# A nanobody against a DUF4367 domain-containing protein

The target, a DUF4367 domain-containing protein: MGEKESYQRSFKITINLNGKDQTIQVSPEETTDGVEYFKCNLEGKNITQIRREEDGTWEQIWGELDNKTVEEIGEAITATL

The starting nanobody, numbered sequentially along its chain: DVQLVESGGGLVQPGGSLRLSCAASGFTFSSYTMGWFRQAPGKEREFIGAITVIRGRTFYAVSVKGRFTISRDNSKNTLYLQMNSLRPEDTAVYYCAASGFFSETESDYVYWGQGTLVTVSS

In silico complex, binder last:
Amino acid sequence: MGEKESYQRSFKITINLNGKDQTIQVSPEETTDGVEYFKCNLEGKNITQIRREEDGTWEQIWGELDNKTVEEIGEAITATL
Amino acid sequence: DVQLVESGGGLVQPGGSLRLSCAASGFTFSSYTMGWFRQAPGKEREFIGAITVIRGRTFYAVSVKGRFTISRDNSKNTLYLQMNSLRPEDTAVYYCAASGFFSETESDYVYWGQGTLVTVSS
């Protein structure tokens, strides 16, 4: 069995990107000091890494997505968890 | 040719401070996540912290959080590590490294410096 099964499981969300519904694979991750973030892949490519701030907003820690798209992904993650 | 060159290491007493620099060339520095790692004698290399591209967000290992500060100057292609309240267990070779995405995992870093030695001893 892989590391993923002894860790948090990844899941899929659907987000409209550039007028197209896209399936994004989301992998929950945790920093060594306990900060949760989410690695988001589109078609096997890491497109963003985001985290939820204490005030409930979403921050992109890596990637080139605009703020609106980051919030939409974050809302979809919240709805899935 | 990609180069990362650390400098500023040396001998310092416990409780002291040092500032390390990492001069980068041969790649688009401003587009990379930059990290610091260290390797103490007889130990595996460990993640110390990283600074992201967007907004320069920093993340630190628990062992250094509150004592070490990572910063970058994209106009000078230079990464910095300010080390305060140094302890003997901070004795290590310190490495800077570059990754395309944020990671605490050594194998995700594609460019590495040769390291600079920091010795914390009375």
């Amino acid at each position: 069995m892989g590391e993923k099964e002894s860790y948090q499981r990844s899941f899929k969300i659907t987000i409209n990107l550039n007028g197209k519904d896209q399936t994004i694979q989301v992998s929950p991750e945790e920093t060594t000091d306990g900060v949760e973030y989410f690695k988001c892949n589109l078609e096997g490519k890491n497109i963003t890494q985001i985290r939820r701030e204490e005030d409930g907003t979403w921050e992109q820690i890596w990637g080139e997505l605009d703020n609106k798209t980051v919030e939409e992904i974050g809302e979809a993650i919240t709805a899935t968890l | 040719d990609v180069q990362l060159v650390e400098s500023g290491g040396g001998l310092v007493q416990p409780g002291g401070s040092l500032r390390l620099s990492c001069a980068a060339s041969g790649f688009t520095f401003s587009s990379y996540t930059m990290g610091w790692f260290r390797q103490a004698p007889g130990k595996e290399r460990e993640f110390i912290g990283a600074i992201t591209v967007i907004r320069g967000r920093t993340f630190y290992a628990v062992s250094v959080k509150g004592r070490f500060t990572i910063s970058r100057d994209n106009s000078k292609n230079t990464l910095y590590l300010q080390m305060n309240s140094l302890r003997p267990e901070d004795t290590a070779v310190y490495y800077c490294a570059a990754s395309g995405f944020f990671s605490e995992t050594e194998s995700d870093y594609v460019y590495w410096g040769q390291g600079t030695l920091v010795t914390v001893s009375s």

Every structure and outcome here comes from computational prediction rather than measurement.

## CDR3 and the target's strands

Step 1. What is the expected affinity change with leucine in place of the binder's Gly100, arginine in place of Phe101 and leucine in place of Phe102?

Prediction: A large decrease. Originally, Gly100 makes a backbone hydrogen bond to target Trp62, and Phe101 rests against that tryptophan. Phe102 lies against target Thr31, Tyr37 and Ile61, with a backbone hydrogen bond to target Gln49. The variant has no reliable placement, and we cannot blame any one substitution. The starting sequence remains our working design.

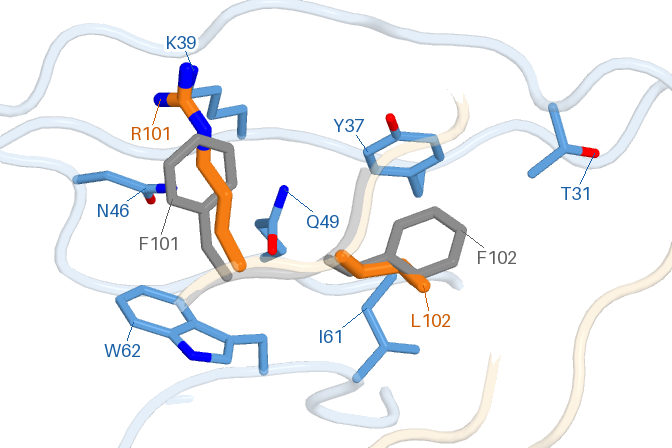
Leucine at 102 and arginine at 101, overlaid on the earlier pose near target Tyr37, Ile61 and Trp62, with old side chains gray, new ones orange and target residues blue. These views use one predicted model apiece and draw its polar contacts as dashes; a bond that most other predictions lack is treated as absent in the text.

Step 2. Do phenylalanine in place of Gly100, tyrosine in place of Phe101 and isoleucine in place of Phe102 leave binding intact?

Prediction: No, they impair it severely. The same contacts are at stake, and no convincing complex forms. Hydrophobic character alone appears insufficient here; shape probably matters too.

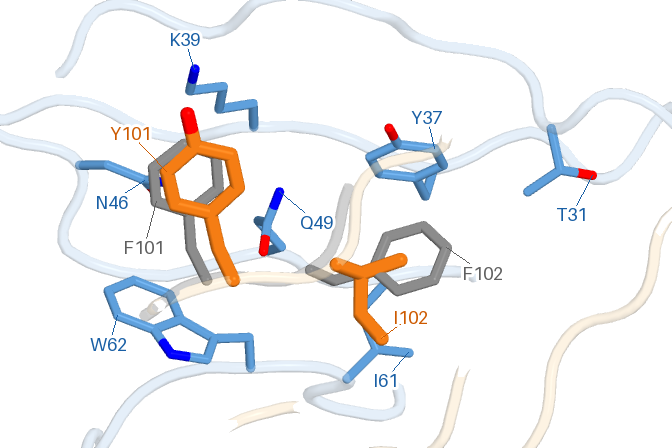
Isoleucine at 102 and tyrosine at 101, overlaid on the earlier pose near target Tyr37, Ile61 and Trp62.

Step 3. Does arginine in place of Gly100, by itself, cost us anything in binding?

Prediction: Yes, binding weakens. The pose becomes uncertain, so we cannot follow the hydrogen bond to target Trp62. Glycine permits backbone angles that other residues resist, and the loop may need that freedom.

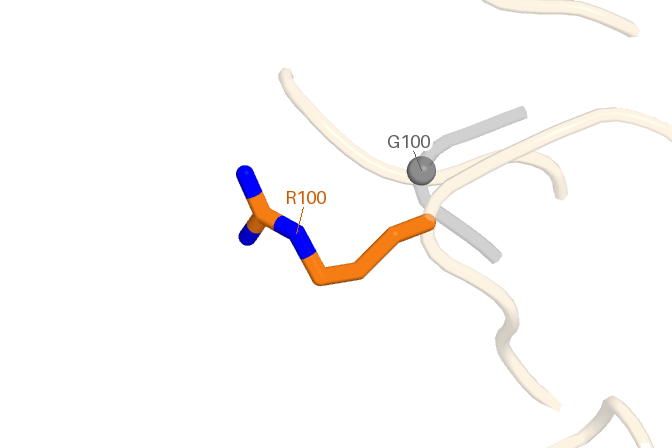
Arginine in place of Gly100, with no target residue near enough to draw.

## CDR2 and CDR3, from target Ile61 to Thr32

Step 4. What is the expected affinity change with proline in place of Thr52, in CDR2?

Prediction: An increase. Threonine only grazes target Ile61, whereas proline settles against it. Its compact, nonpolar ring plausibly suits that hydrophobic side chain and may steady the loop. The gain comes even though binder Ile54 and Arg57 stop packing against target Gln60 and Glu59, respectively. Pro52 joins the working design.

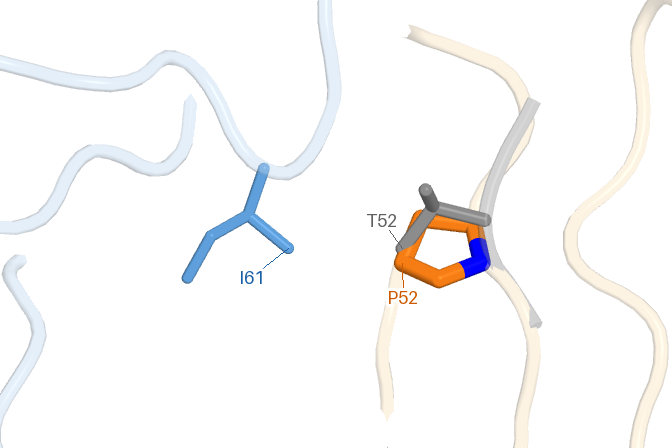
Proline in place of Thr52, beside target Ile61.

Step 5. Does glycine in place of Glu104, in CDR3, leave binding intact?

Prediction: No, it greatly impairs binding. Glutamate lies along target Thr31 and Thr32 and hydrogen-bonds to both the backbone and side chain of Thr32. Glycine has no side chain for this work, which may be why the variant finds no dependable pose.

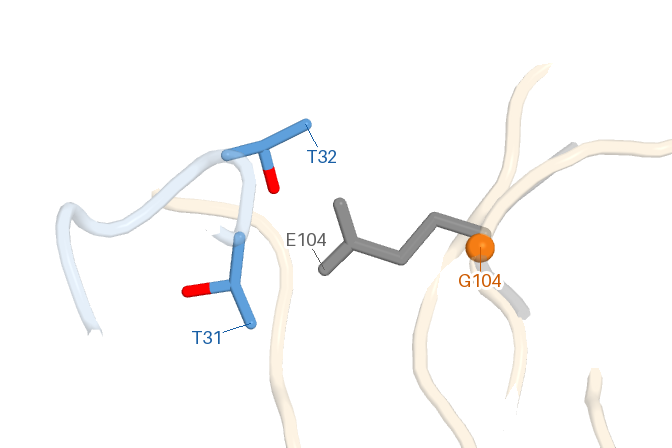
Glycine in place of Glu104, overlaid on the earlier pose beside target Thr31 and Thr32.

Step 6. Do glycine in place of Arg55, tyrosine in place of Phe102 and proline in place of Glu104 cost us any binding?

Prediction: Yes, a great deal, and the binder's placement is unresolved. Arg55 only brushes target Gln60, but the other two are central contacts. Tyrosine brings a hydroxyl to the site near target Tyr37 and Ile61, and proline cannot reproduce glutamate's hydrogen bonds. Their individual effects cannot be separated.

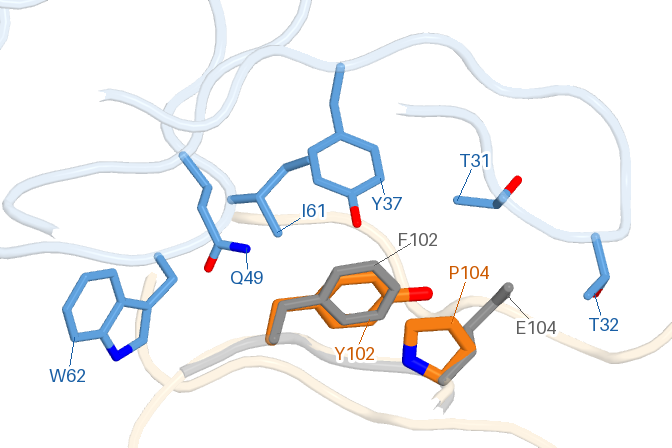
Tyrosine at 102 and proline at 104, overlaid on the earlier pose near target Thr31, Thr32, Tyr37 and Ile61.

Step 7. How is affinity expected to change with serine in place of Ile54?

Prediction: It rises. Isoleucine scarcely reaches target Gly63, while serine hydrogen-bonds to the backbone of target Gln60 and Ile61. Exposed strand backbone offers polar partners that a hydrocarbon side chain cannot use, a likely reason for the gain. We carry Ser54 forward with Pro52.

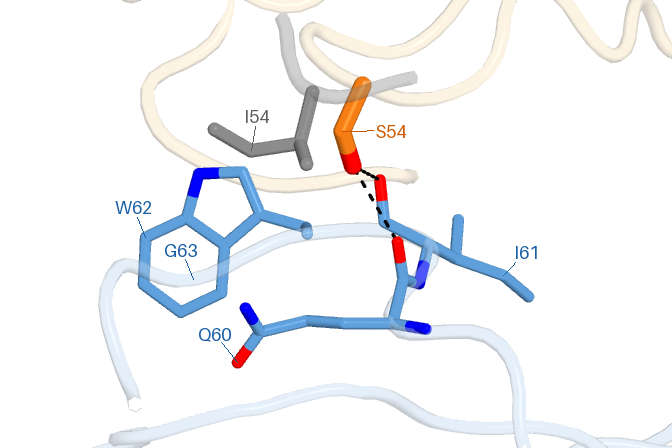
Serine in place of Ile54, beside target Gln60, Ile61, Trp62 and Gly63.

Step 8. With Ser54 present, does threonine in place of Pro52 leave binding intact?

Prediction: No, it impairs binding. Contact with target Ile61 becomes marginal again, and binder Glu104 loses its hydrogen bond to the side chain of target Thr32. Proline's advantage thus holds with either isoleucine or serine at 54, and we keep it.

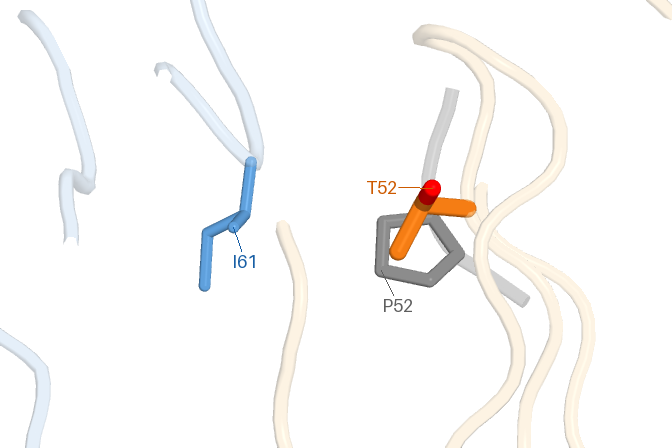
Threonine in place of Pro52, beside target Ile61.

Step 9. Is there a binding cost to glycine in place of Val53, methionine in place of Gly100 and isoleucine in place of Phe102?

Prediction: Yes, a heavy one, with no trustworthy pose. Val53 only skims target Ile61, Trp62 and Gly63. The CDR3 substitutions seem likelier causes, since they replace a flexible glycine and a broad, flat ring, but this step does not isolate them.

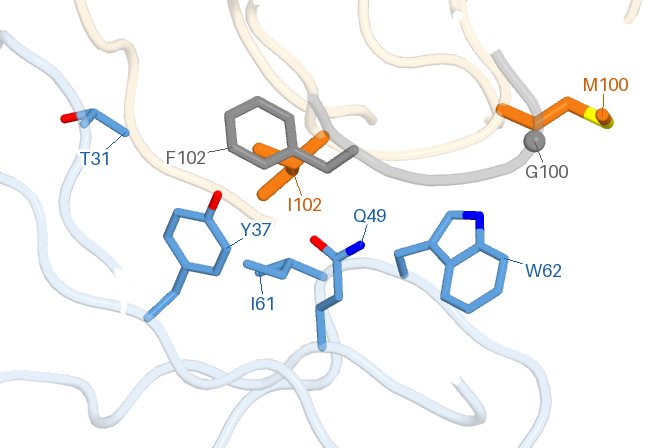
Isoleucine at 102 and methionine at 100, with target Thr31, Tyr37, Gln49, Ile61 and Trp62.

## Around target Ile61 and Trp62

Step 10. What affinity change should we expect from arginine in place of Pro52?

Prediction: A large decrease. Proline's fit against target Ile61 gives way to a complex too uncertain to interpret. A long, charged side chain may be hard to accommodate at this nonpolar contact.

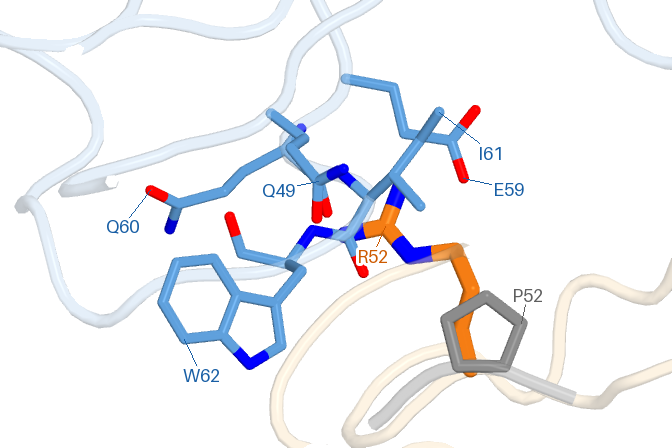
Arginine in place of Pro52, overlaid on the earlier pose near target Glu59, Ile61 and Trp62.

Step 11. Does tyrosine in place of Phe101 leave binding intact?

Prediction: Yes, essentially untouched. Either ring rests against target Gln49 and Trp62, so the added hydroxyl seems tolerated without being useful. This substitution is also part of step 2, which suggests that the loss there involves positions 100 or 102. The working design keeps Phe101.

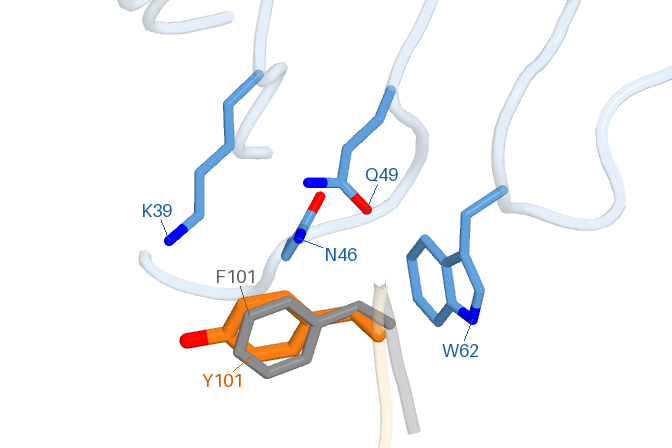
Tyrosine in place of Phe101, among target Lys39, Asn46, Gln49 and Trp62.

Step 12. Does glutamate in place of Pro52 cost us anything in binding?

Prediction: Yes, much is lost. Glutamate still lies against target Ile61, but it brings a negative charge close to target Glu59, and binder Phe59 loses its own contact with Ile61. Reaching the isoleucine is not enough; repulsion and disturbed packing probably outweigh it.

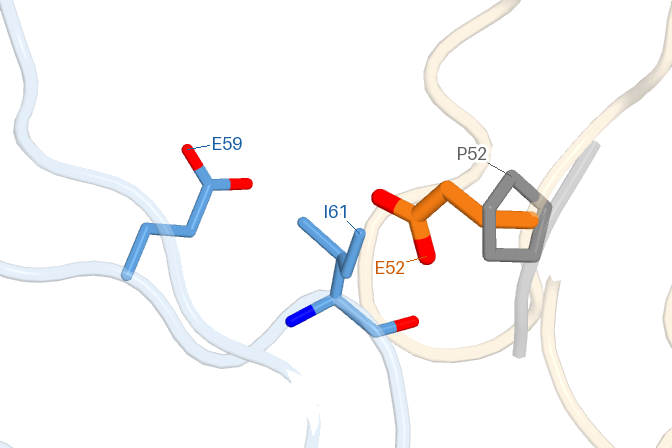
Glutamate in place of Pro52, with target Glu59 and Ile61.

Step 13. What is the expected affinity change with lysine in place of Arg55, arginine in place of Gly100 and leucine in place of Phe102?

Prediction: A steep decrease, and the binder cannot be placed with confidence. Lysine preserves the charge of Arg55, which now has only a glancing contact with target Glu59. Arginine at 100 is unfavorable alone in step 3, and leucine may add to the harm by covering target Thr31, Tyr37 and Ile61 less well than a ring.

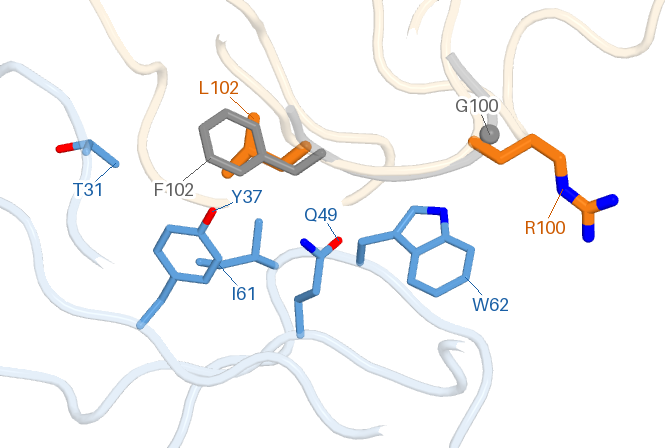
Leucine at 102 and arginine at 100, overlaid on the earlier pose near target Tyr37, Ile61 and Trp62.

Step 14. Does serine in place of Pro52 preserve binding?

Prediction: No, it weakens binding. Like threonine, serine hardly meets target Ile61. Both small polar residues cost less than the charged ones, perhaps because they give up proline's packing without introducing a bulky charge.

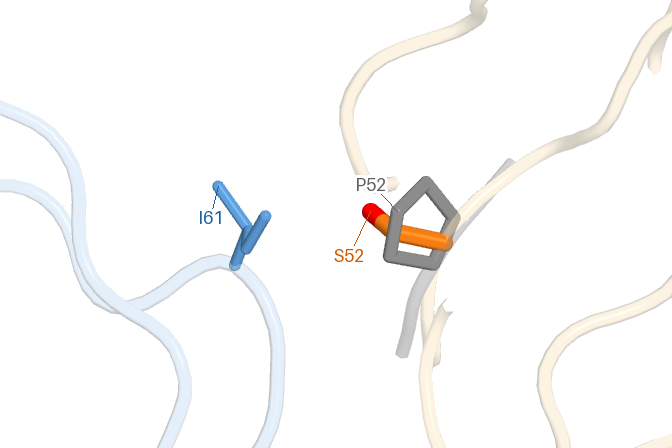
Serine in place of Pro52, beside target Ile61.

## The target's loops at Glu64 and Thr32

Step 15. Does valine in place of the binder's Ser31, in CDR1, cost us any binding?

Prediction: No cost; binding holds about level. A faint contact with target Trp62 is exchanged for a faint one with target Glu64, suggesting a peripheral position. Ser31 stays.

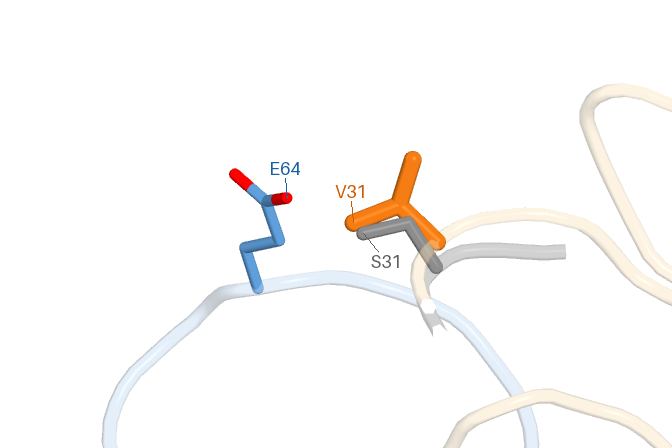
Valine in place of Ser31, near target Glu64.

Step 16. What is the expected affinity change with threonine in place of Glu104?

Prediction: A large decrease, with no credible bound arrangement. Threonine can form hydrogen bonds, but it is shorter, branched and uncharged. Together with the glycine result, this suggests that target Thr31 and Thr32 call for glutamate's reach, its carboxylate, or both.

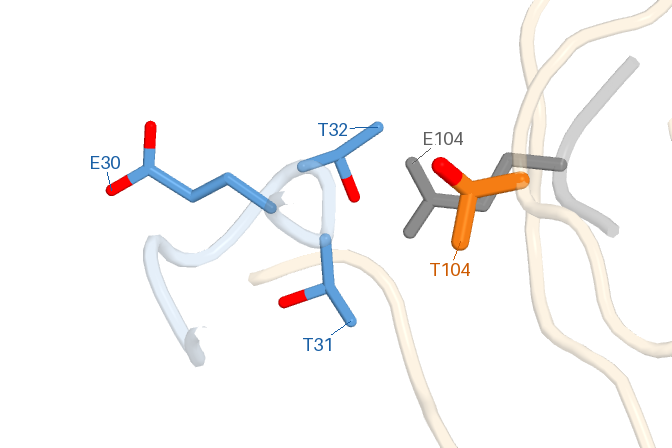
Threonine in place of Glu104, with target Glu30, Thr31 and Thr32.

Step 17. Do alanine in place of Val53, arginine in place of Ser54 and aspartate in place of Gly56 leave binding intact?

Prediction: Yes, and they improve it. Position 54 trades serine's hydrogen bonds to the target backbone for a salt bridge with target Glu64. Ala53 only grazes target Trp62, and position 56 has no consistent contact before or after. Meanwhile, the binder's unchanged Arg55 gains packing against target Ile61 and a hydrogen bond to the backbone of target Gly63. Charge pairing and a resettled loop may both help, but no single substitution can take the credit. All three enter the working design.

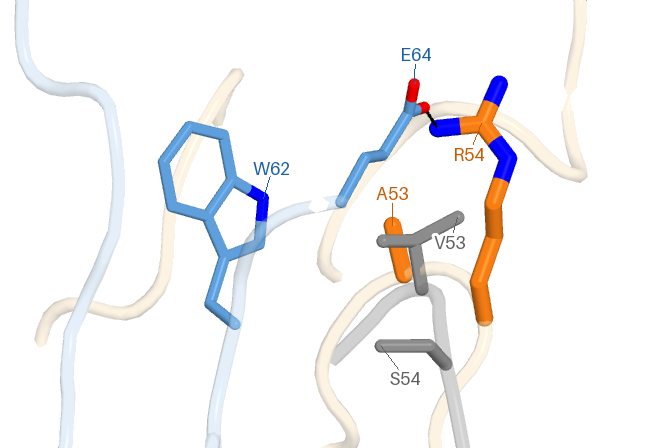
Arginine at 54 and alanine at 53 near target Trp62 and Glu64, with the old binder overlaid on the new pose.

## The whole interface

The best design overall comes from step 17: DVQLVESGGGLVQPGGSLRLSCAASGFTFSSYTMGWFRQAPGKEREFIGAIPARRDRTFYAVSVKGRFTISRDNSKNTLYLQMNSLRPEDTAVYYCAASGFFSETESDYVYWGQGTLVTVSS

It differs from the start only in CDR2, carrying Pro52, Ala53, Arg54 and Asp56. Its predicted binding is far better than the starting nanobody's, though confidence in the modelled interface is moderate.

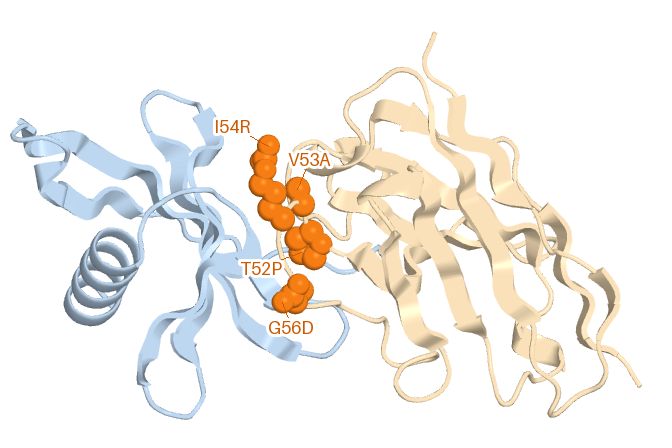
The final complex, with the target pale blue, the binder pale orange and side chains that differ from the start as orange spheres.

So what does this target want from a binder? In CDR3, the predictions favor glycine at 100 beside target Trp62, phenylalanine or tyrosine at 101, and glutamate at 104 to engage target Thr31 and Thr32. They also favor keeping Phe102 against target Thr31, Tyr37 and Ile61, although it is only ever replaced alongside other residues.

In CDR2, they favor proline at 52 against target Ile61 and a side chain at 54 that finds a polar partner: serine for the target backbone or, together with Ala53 and Asp56, arginine for target Glu64. In that setting, binder Arg55 also hydrogen-bonds to the backbone of target Gln60 and Gly63. Other contacts are modelled but untested: binder Arg57 and Lys65 form salt bridges with target Glu59 and Asp33, respectively, binder Phe59 covers target Thr31 and Ile61, and binder Val62 meets target Asp33.

The predictions argue against charged or small polar residues at 52, bulk at 100, shorter neutral residues at 104, and combined substitutions that give up Phe102.